# Building a minibinder for Eimeria peptidyl-tRNA hydrolase

The target, peptidyl-tRNA hydrolase from Eimeria: MLSSDTPPTGNVHSDAPTTGTSSSGEWDPLVQYVVVRRDLASELQWPLGAVVAQACHAAVDALGLAMEQSREEARRYLAEGSGMRTVVLQVSDEGELLKLREKLVQKQVGHKLWQEEPEMIPTALASIPIRKSAGRVFKGLKLLS

The starting binder, 65 residues long: SESRWSRYVREFLKAFARLLLKLLRQLEEADRRGDPKGRRRALRRFEEEASRAARRFAEKADRDS

Structure prediction before any mutation:
């Protein structure tokens, strides 16, 4: 049983102003998660540049969404510059990508799915910048290699 | 231990971050002035510049491989 209900919890959180904007930079930083289908290269034999472009498109789309919906967090993330934390992961195929997307929708995690024209093939997705602690849905995925 | 695939993606995003901050300031200014046309122009420019940059990085990745 936690007795945090007795003291107003809000006061404690507001007392971390030195890191209130990016205090989680130490332990709970903003992270953008980017997920790419590995079968684009391994089965469909897409060149490196084409696969990278899918990831980049998804990531930029998600940042555009963040500018609309989470503007302060988008600013905080982008202000890190070279220190921006971006985790690039893989899934095996379209089916696994779409299953992941369903989980993101259910957990209300902001994201964008990239579909490659003209066939509208889903190839990648990316989250908006979110706290690392909110990224549990991405745990267990392998780094893109 | 990170692959070069991931490195290209991260390098693209880092290179693009300054442009995204510029767009964000333009969106904030348009919102402050109540300028929906200015807001749409900023977003359209972002999409065009992002597409060109992504294409350049993809071409670079292919040449390097």
């Amino acid at each position: 049983m936690l007795s945090s209900d007795t003291p107003p919890t809000g006061n404690v959180h507001s007392d971390a102003p030195t890191t209130g904007t990016s205090s989680s930079g130490e332990w709970d930083p903003l992270v953008q998660y980017v997920v790419v289908r590995r079968d684009l290269a391994s089965e469909l034999q897409w060149p490196l540049g084409a696969v990278v472009a899918q990831a980049c498109h998804a990531a930029v789309d998600a940042l555009g969404l963040a500018m609309e919906q989470s503007r302060e967090e988008a600013r905080r993330y982008l202000a890190e510059g070279s220190g921006m934390r971006t985790v690039v992961l893989q899934v095996s195929d379209e089916g696994e990508l779409l299953k992941l997307r369903e989980k993101l929708v259910q957990k209300q995690v902001g994201h964008k799915l990239w579909q490659e024209e003209p066939e509208m093939i889903p190839t990648a997705l990316a989250s908006i910048p979110i706290r690392k602690s909110a990224g549990r849905v991405f745990k267990g995925l392998k780094l893109l290699s | 231990s990170e692959s070069r695939w991931s490195r290209y993606v991260r390098e693209f995003l880092k290179a693009f971050a300054r442009l995204l901050l510029k767009l964000l300031r333009q969106l904030e200014e348009a919102d402050r002035r109540g300028d929906p046309k200015g807001r749409r122009r900023a977003l359209r420019r972002f999409e065009e510049e992002a597409s060109r940059a992504a294409r350049r990085f993809a071409e670079k990745a292919d040449r390097d491989s």

The binder lays two helices across a largely helical surface of the target. That site runs from greasy Leu48 and Val52, past Cys56 and Val60, to Met67 and the positively charged Arg71 and Arg75. All structures and binding outcomes here are computed from modelled interfaces, not measured. Each round makes substitutions in the parent, meaning the best design so far.

## His12 and Glu31

Do histidine in place of Phe12 and glutamate in place of Asp31 affect binding? They seem to: predicted binding weakens sharply, and the parent stays.

In the parent's first helix, Phe12 rests on the target's Cys56 and Val60, while Asp31 forms a salt bridge with target Arg71. The variant has no reliable pose, but polar histidine plausibly suits that greasy patch poorly.

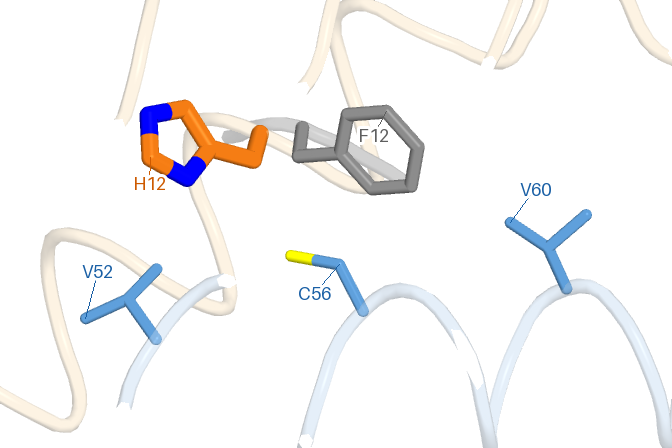
Histidine in place of Phe12 near target Val52, Cys56 and Val60, with the old side chain gray, the new one orange and target residues blue. Dashes in these pictures mark polar contacts in a single prediction; the text counts only contacts that most of the models share.

## His12 and Val21

With histidine in place of Phe12 and valine in place of Leu21, how well does the binder bind? Probably far less well, so neither is kept.

Shorter valine might lose Leu21's contact with target Leu78, though again no dependable pose emerges. Histidine 12 is the common suspect, without having been tested alone.

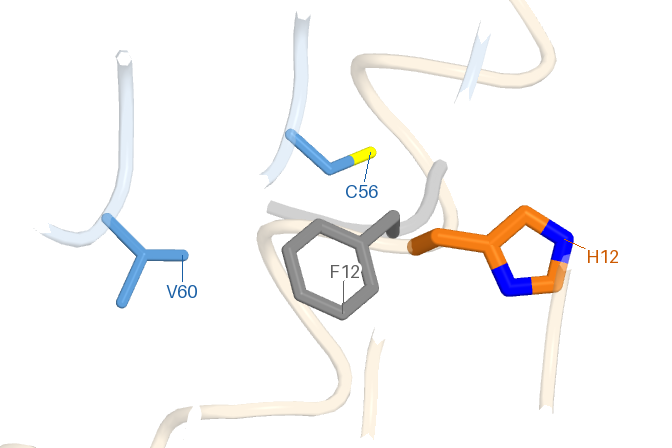
Histidine in place of Phe12 beside target Cys56 and Val60.

## Leu61 and His62

Should leucine in place of Ala61 and histidine in place of Asp62 go forward? No; they are predicted to undermine binding badly.

At the end of the second helix, Ala61 touches target Leu48 and Asp62 hydrogen-bonds to the backbone of target Gly49. Larger side chains may crowd this close approach, but the variant's pose is too uncertain to tell.

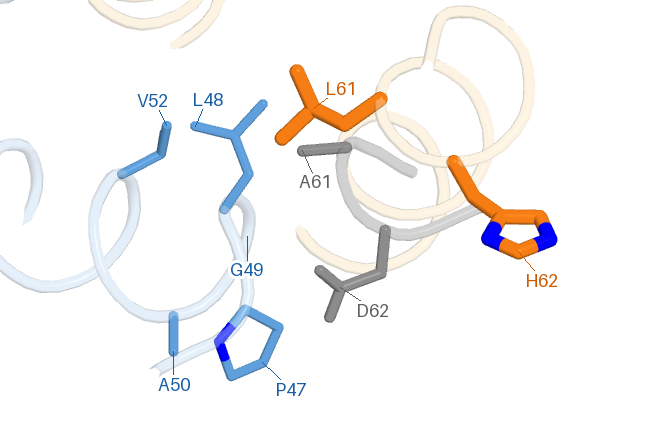
Leucine in place of Ala61 and histidine in place of Asp62 near target Pro47, Leu48, Gly49, Ala50 and Val52.

## His51 and Val61

Would a variant with histidine in place of Ser51 and valine in place of Ala61 outcompete the parent? Yes, by a wide predicted margin, and it becomes the new parent.

Ser51, in the second helix, only grazes target His57. Histidine reaches farther, hydrogen-bonding to the target's His57 and Asp61 and lying against its Val60 and Trp114. Valine keeps the contact with target Leu48 and adds Gly49. Both plausibly fill unused space, and their shares cannot be separated.

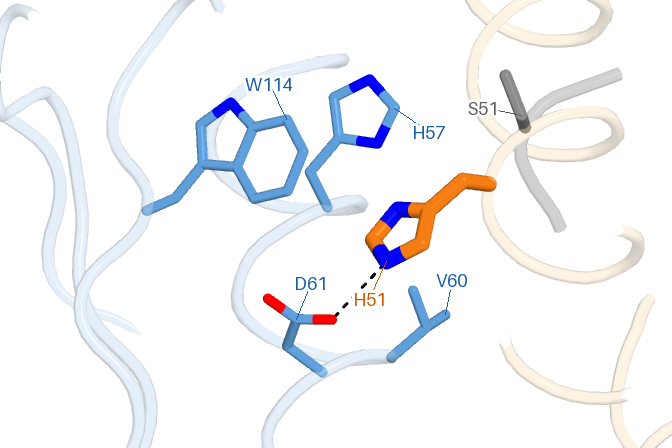
Histidine in place of Ser51 among target His57, Val60, Asp61 and Trp114.

## His10 and Phe43

What are histidine in place of Arg10 and phenylalanine in place of Leu43 likely to do to binding? Likely nothing, so the parent stands.

Position 10 trades contact with target Thr86 for a hydrogen bond to the backbone of target Met84. Phenylalanine keeps Leu43's contact with target Glu68 and adds Gly64. The binder's Lys14 loses a hydrogen bond, so gains and losses may cancel.

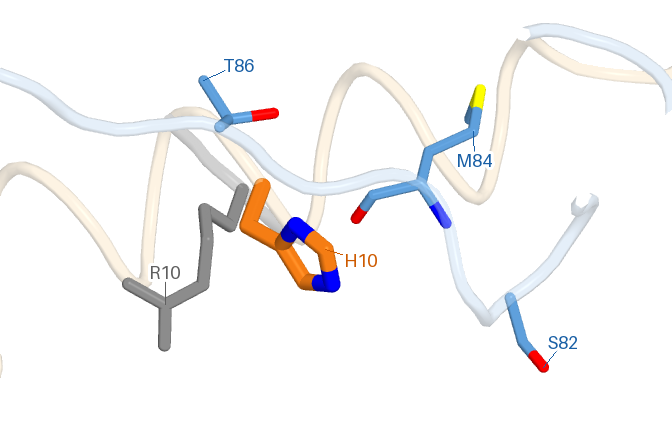
Histidine in place of Arg10 near target Ser82, Met84 and Thr86.

## Tyr12, Val14 and Glu31

Is complex formation favoured by tyrosine in place of Phe12, valine in place of Lys14 and glutamate in place of Asp31? It is strongly disfavoured in the prediction, and all are dropped.

Tyrosine keeps target Cys56 but loses Val60. Valine lies against the target's Gly81, Ser82 and Met84, giving up lysine's hydrogen bond to the Ser82 backbone. Position 31, already marginal in this parent, makes no lasting contact. A polar group at 12 is again suspect.

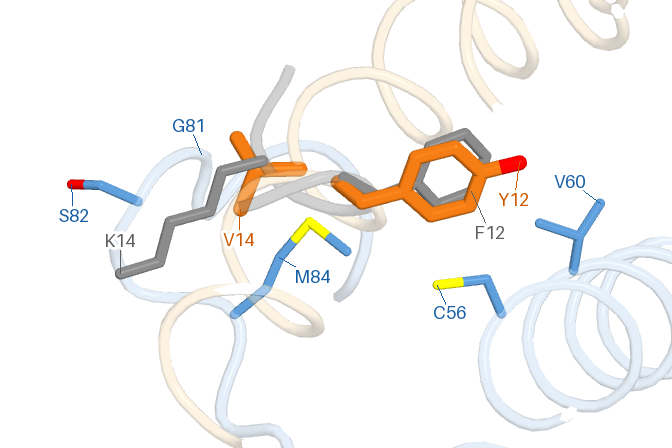
Valine in place of Lys14 and tyrosine in place of Phe12, with target Cys56, Val60, Gly81, Ser82 and Met84.

## Met21 and Asn58

Do methionine in place of Leu21 and asparagine in place of Ala58 make a difference? They seem to: modelled binding falls steeply, and the parent stays.

Methionine still meets target Leu78. Asparagine retains alanine's contacts with target Gly49 and Ala53, and adds a hydrogen bond to the backbone of target Ala50. These contacts do not explain the loss, though enclosing a polar amide may be costly.

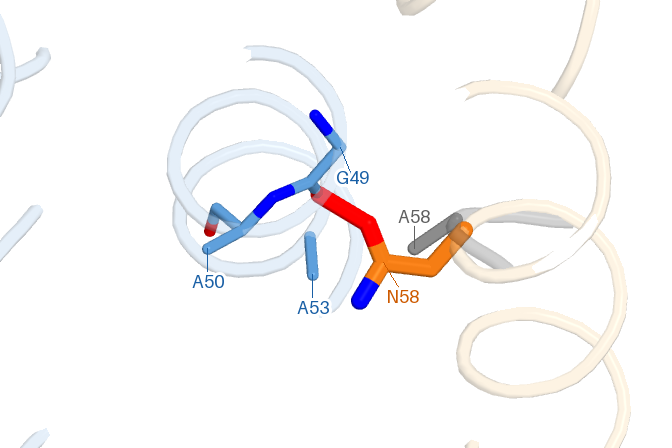
Asparagine in place of Ala58 against target Gly49, Ala50 and Ala53.

## Thr14, Arg17 and Asp28

After threonine in place of Lys14, arginine in place of Ala17 and aspartate in place of Glu28, how well does it bind? Probably better, and all three enter the parent.

All lie in the first helix. Arginine keeps alanine's contact with target Met84 and hydrogen-bonds to the backbone of target Leu78. Where Glu28 only brushes target Arg75, aspartate forms salt bridges with both Arg71 and Arg75. Together these may outweigh threonine's loss of the hydrogen bond to target Ser82.

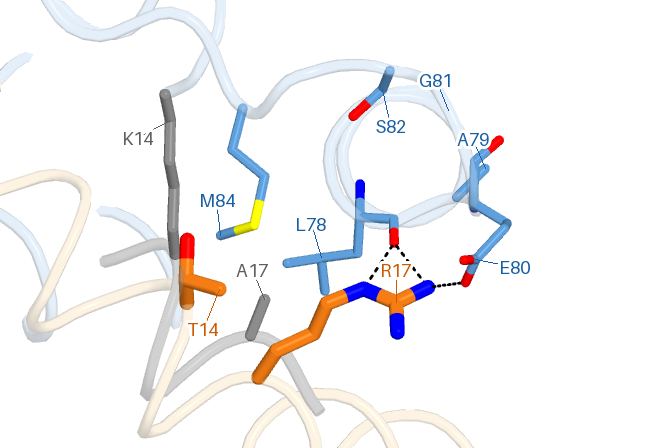
Arginine in place of Ala17 and threonine in place of Lys14 near target Leu78, Ala79, Glu80, Gly81, Ser82 and Met84.

## Met23, Trp27 and Gln54

Are methionine in place of Leu23, tryptophan in place of Leu27 and glutamine in place of Ala54 worth carrying forward? No; predicted binding suffers greatly.

Position 23 stays on target Met67, but tryptophan leaves it for Glu68 and Arg71, and the binder's Arg39 loses its salt bridge to target Glu68. Glutamine adds target Cys56 and a hydrogen bond to His57, which alanine merely touches. The extra bulk may disturb the fit.

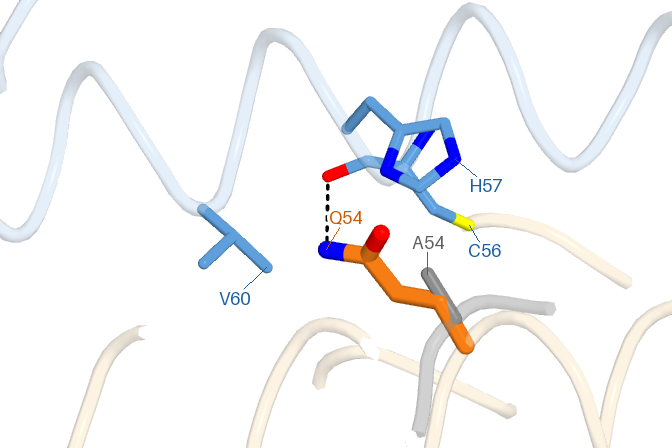
Glutamine in place of Ala54 beside target Cys56, His57 and Val60.

## Glu9 and Ala65

Would glutamate in place of Val9 and alanine in place of Ser65 let the binder outcompete its parent? Plausibly not; they look evenly matched, and the parent is retained.

Val9 lies against the target's strand residues Thr86 and Val88, whereas glutamate finds no stable partner. The binder's last residue loses only a glancing touch on target Leu48. The contacts leave it unclear why losing valine is tolerated.

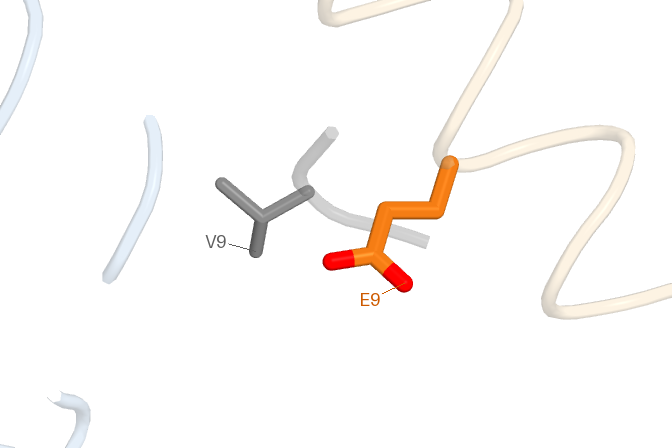
Glutamate in place of Val9, with the old binder laid onto the new pose and no target residue close enough to draw.

## Asp27 and Ile51

What are aspartate in place of Leu27 and isoleucine in place of His51 likely to do to binding? Likely diminish it greatly, so both are discarded.

Aspartate gains a salt bridge with target Arg71 but abandons leucine's greasy contact with Met67. Isoleucine still touches target His57 and Trp114, yet cannot make histidine's hydrogen bonds. Either loss could matter.

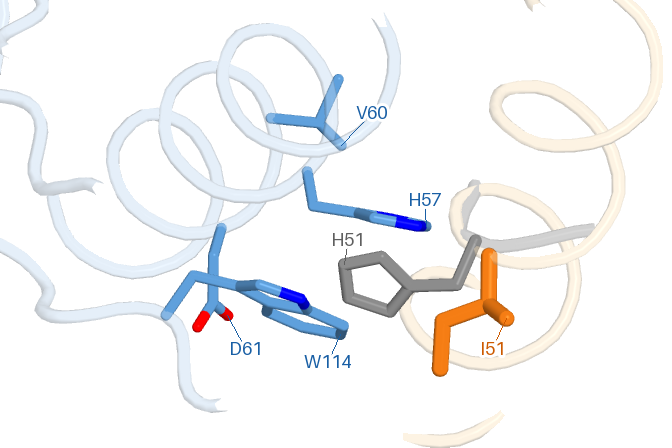
Isoleucine in place of His51 near target His57, Val60, Asp61 and Trp114.

## Met16 and Leu51

Do methionine in place of Phe16 and leucine in place of His51 favour or disfavour the complex? Neither, by prediction, and the parent stays.

Methionine only skims target Val60, on which Phe16 rests. Leucine, like isoleucine, touches target His57 and Trp114 without hydrogen bonds. Those bonds therefore look dispensable, which points the previous loss toward Asp27 or isoleucine's branched shape.

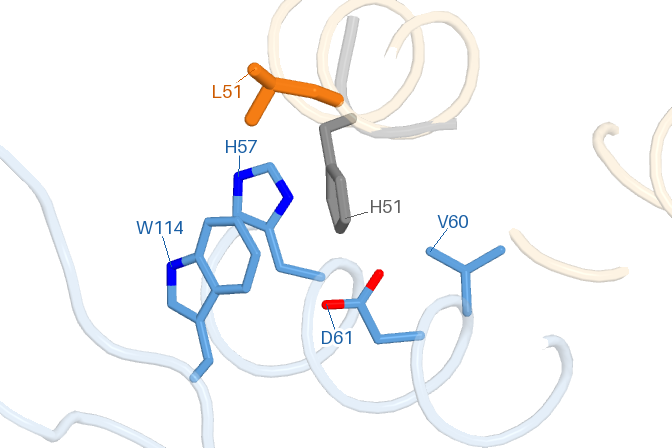
Leucine in place of His51 near target His57, Val60, Asp61 and Trp114.

## Tyr9 and Tyr17

Do tyrosine in place of Val9 and tyrosine in place of Arg17 alter binding? They seem to: it is predicted to weaken severely, and neither is kept.

No trustworthy pose results. A large ring may not fit where Val9 meets target Thr86 and Val88, and arginine's hydrogen bond to target Leu78 is also at risk.

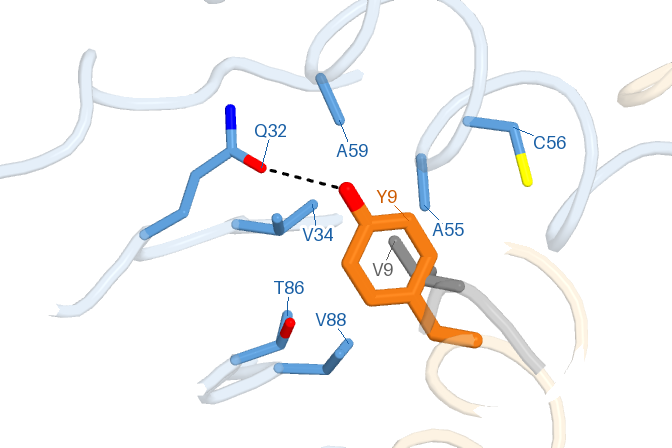
Tyrosine in place of Val9 near target Gln32, Val34, Ala55, Cys56, Ala59, Thr86 and Val88.

## Trp14, Tyr46 and Tyr54

With tryptophan in place of Thr14, tyrosine in place of Phe46 and tyrosine in place of Ala54, how does binding fare? Probably much worse, so the parent stands.

Tryptophan settles on target Gly83 and Met84, where threonine has little contact. Tyr46 hydrogen-bonds to the backbone of target Val60 but loses Gly64. Tyr54 spreads across target Cys56, His57 and Val60 and bonds to His57, while the binder's Ala50 and His51 lose interactions. Bulk at 54 may push the second helix out of position.

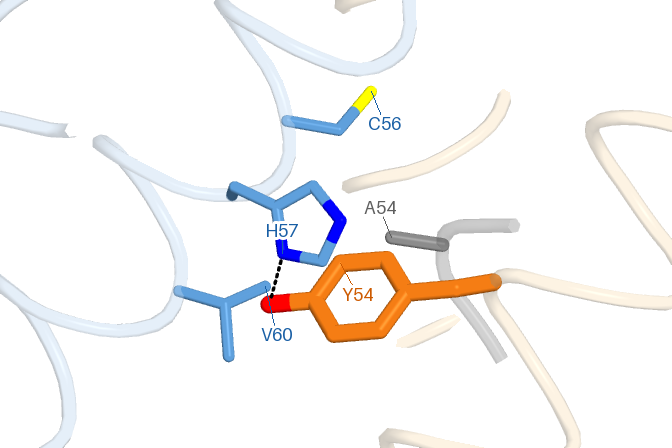
Tyrosine in place of Ala54 against target Cys56, His57 and Val60.

## Leu12 and Tyr57

Should leucine in place of Phe12 and tyrosine in place of Phe57 go forward? They are optional; predicted binding is essentially unchanged, and the parent stays.

Leucine preserves the contact with target Cys56. Tyrosine loses Phe57's contact with Cys56 and barely reaches target Val52. Alongside the histidine and tyrosine rounds, this suggests that position 12 needs a nonpolar side chain, with or without a ring.

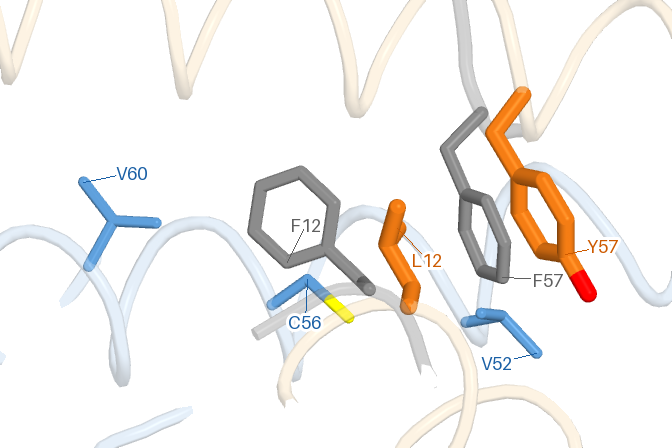
Leucine in place of Phe12 and tyrosine in place of Phe57 near target Val52, Cys56 and Val60.

## Leu10, Gln54 and Ser58

Would leucine in place of Arg10, glutamine in place of Ala54 and serine in place of Ala58 beat the parent? No, the variant is expected to lose heavily and is dropped.

Leucine firms up a faint contact with target Thr86, while serine loses target Ala53. Glutamine again bonds to target His57, and the binder's Ala50 and His51 lose the same interactions as with Tyr54. This strengthens the suspicion that position 54 should stay small.

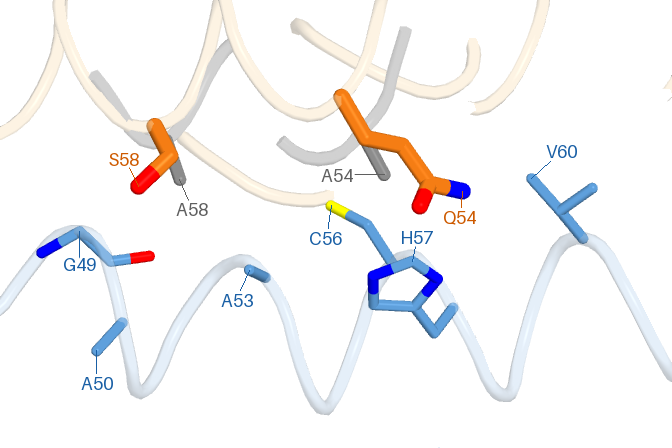
Glutamine in place of Ala54 and serine in place of Ala58, with target Gly49, Ala50, Ala53, Cys56, His57 and Val60.

## Met5 and Pro17

What are methionine in place of Trp5 and proline in place of Arg17 likely to do to binding? Likely nothing, and the parent is unchanged.

At the start of the first helix, methionine keeps tryptophan's contacts with target Leu48, Val51, Val52 and Leu144, losing Val88 and Ser145. Proline gives up arginine's hold on target Leu78 and Met84. Neither original side chain appears essential.

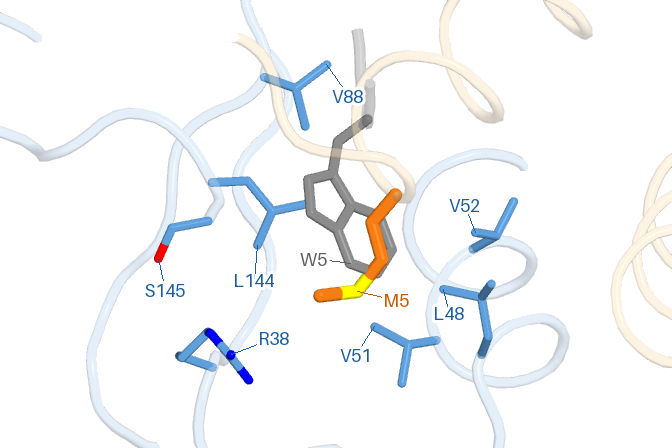
Methionine in place of Trp5 near target Arg38, Leu48, Val51, Val52, Val88, Leu144 and Ser145.

## Pro5 and Leu16

Is the complex favoured by proline in place of Trp5 and leucine in place of Phe16? It is favoured in the prediction, and this variant becomes the parent.

Proline retains only target Leu48 and Leu144, and leucine lightly touches target Val60 and Leu63 where phenylalanine rests on Val60. These thinner contacts do not explain the gain. Proline is well suited to a helix's first turn, however, and the binder may seat better: its Ser3 now meets target Ser145, and its Val9 meets target Val52.

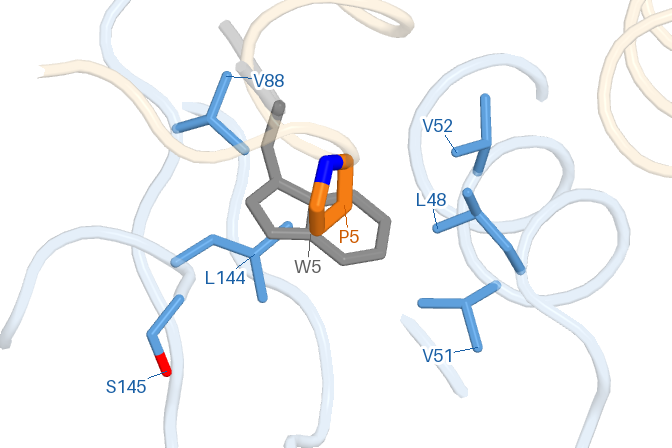
Proline in place of Trp5 near target Leu48, Val51, Val52, Val88, Leu144 and Ser145.

## Val28 and Trp62

Do valine in place of Asp28 and tryptophan in place of Asp62 affect binding? They seem to: computed binding drops sharply, and the parent stays.

Valine forfeits the salt bridges with target Arg71 and Arg75. Tryptophan still touches target Pro47 but loses the hydrogen bond to the Gly49 backbone. Polar anchors vanish at both ends of the site, and either could account for the loss.

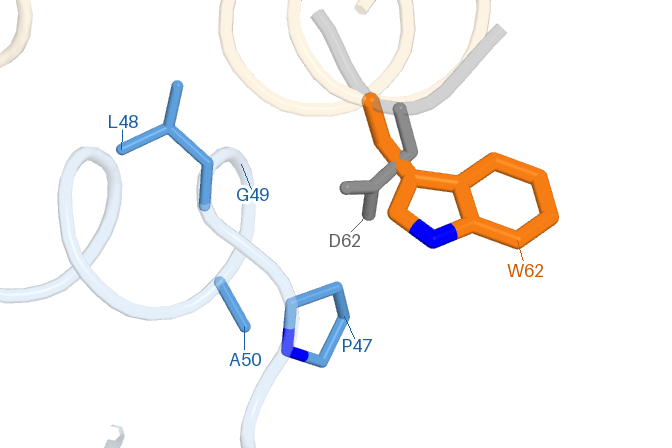
Tryptophan in place of Asp62 beside target Pro47, Leu48, Gly49 and Ala50.

## The resulting design

The best design overall: SESRPSRYVREFLTALRRLLLKLLRQLDEADRRGDPKGRRRALRRFEEEAHRAARRFAEKVDRDS

It carries Pro5, Thr14, Leu16, Arg17, Asp28, His51 and Val61. It is predicted to bind far better than the starting binder, with a confidently modelled interface.

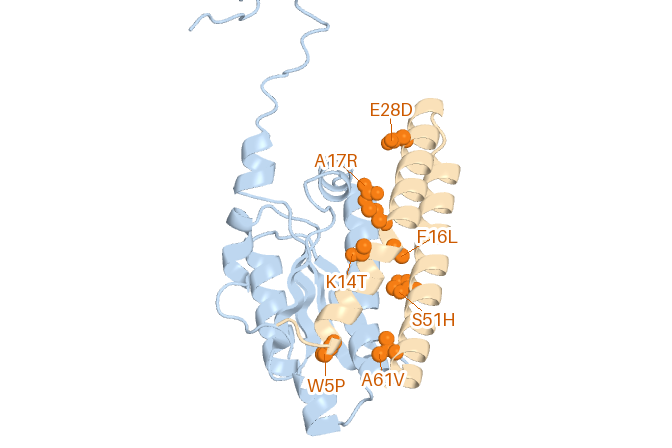
The final complex, with the target pale blue, the binder pale orange and side chains that differ from the start as orange spheres.

## What does this target want from a binder?

The predictions favour a nonpolar stripe along the first helix. It includes phenylalanine or leucine at binder position 12, facing target Cys56, and leucines at 20, 21, 23, 24 and 27 over the target's Met67 and Leu78 region. Proline at 5 with leucine at 16 does better than the large aromatic pair.

On the second helix, they favour alanine at 54 and 58, histidine or leucine at 51 against target His57 and Trp114, and compact valine at 61. The favoured polar anchors are Asp28, facing target Arg71 and Arg75, and Asp62, at the target's Gly49 backbone.

Since substitutions always come in groups, each preference is an inference. The predictions argue against polar rings at 12, larger or polar side chains at 54 and 58, tryptophan or aspartate at 27, and removing the acidic anchors. An added hydrogen bond or salt bridge is no assurance of better predicted binding when it disturbs the packing around it.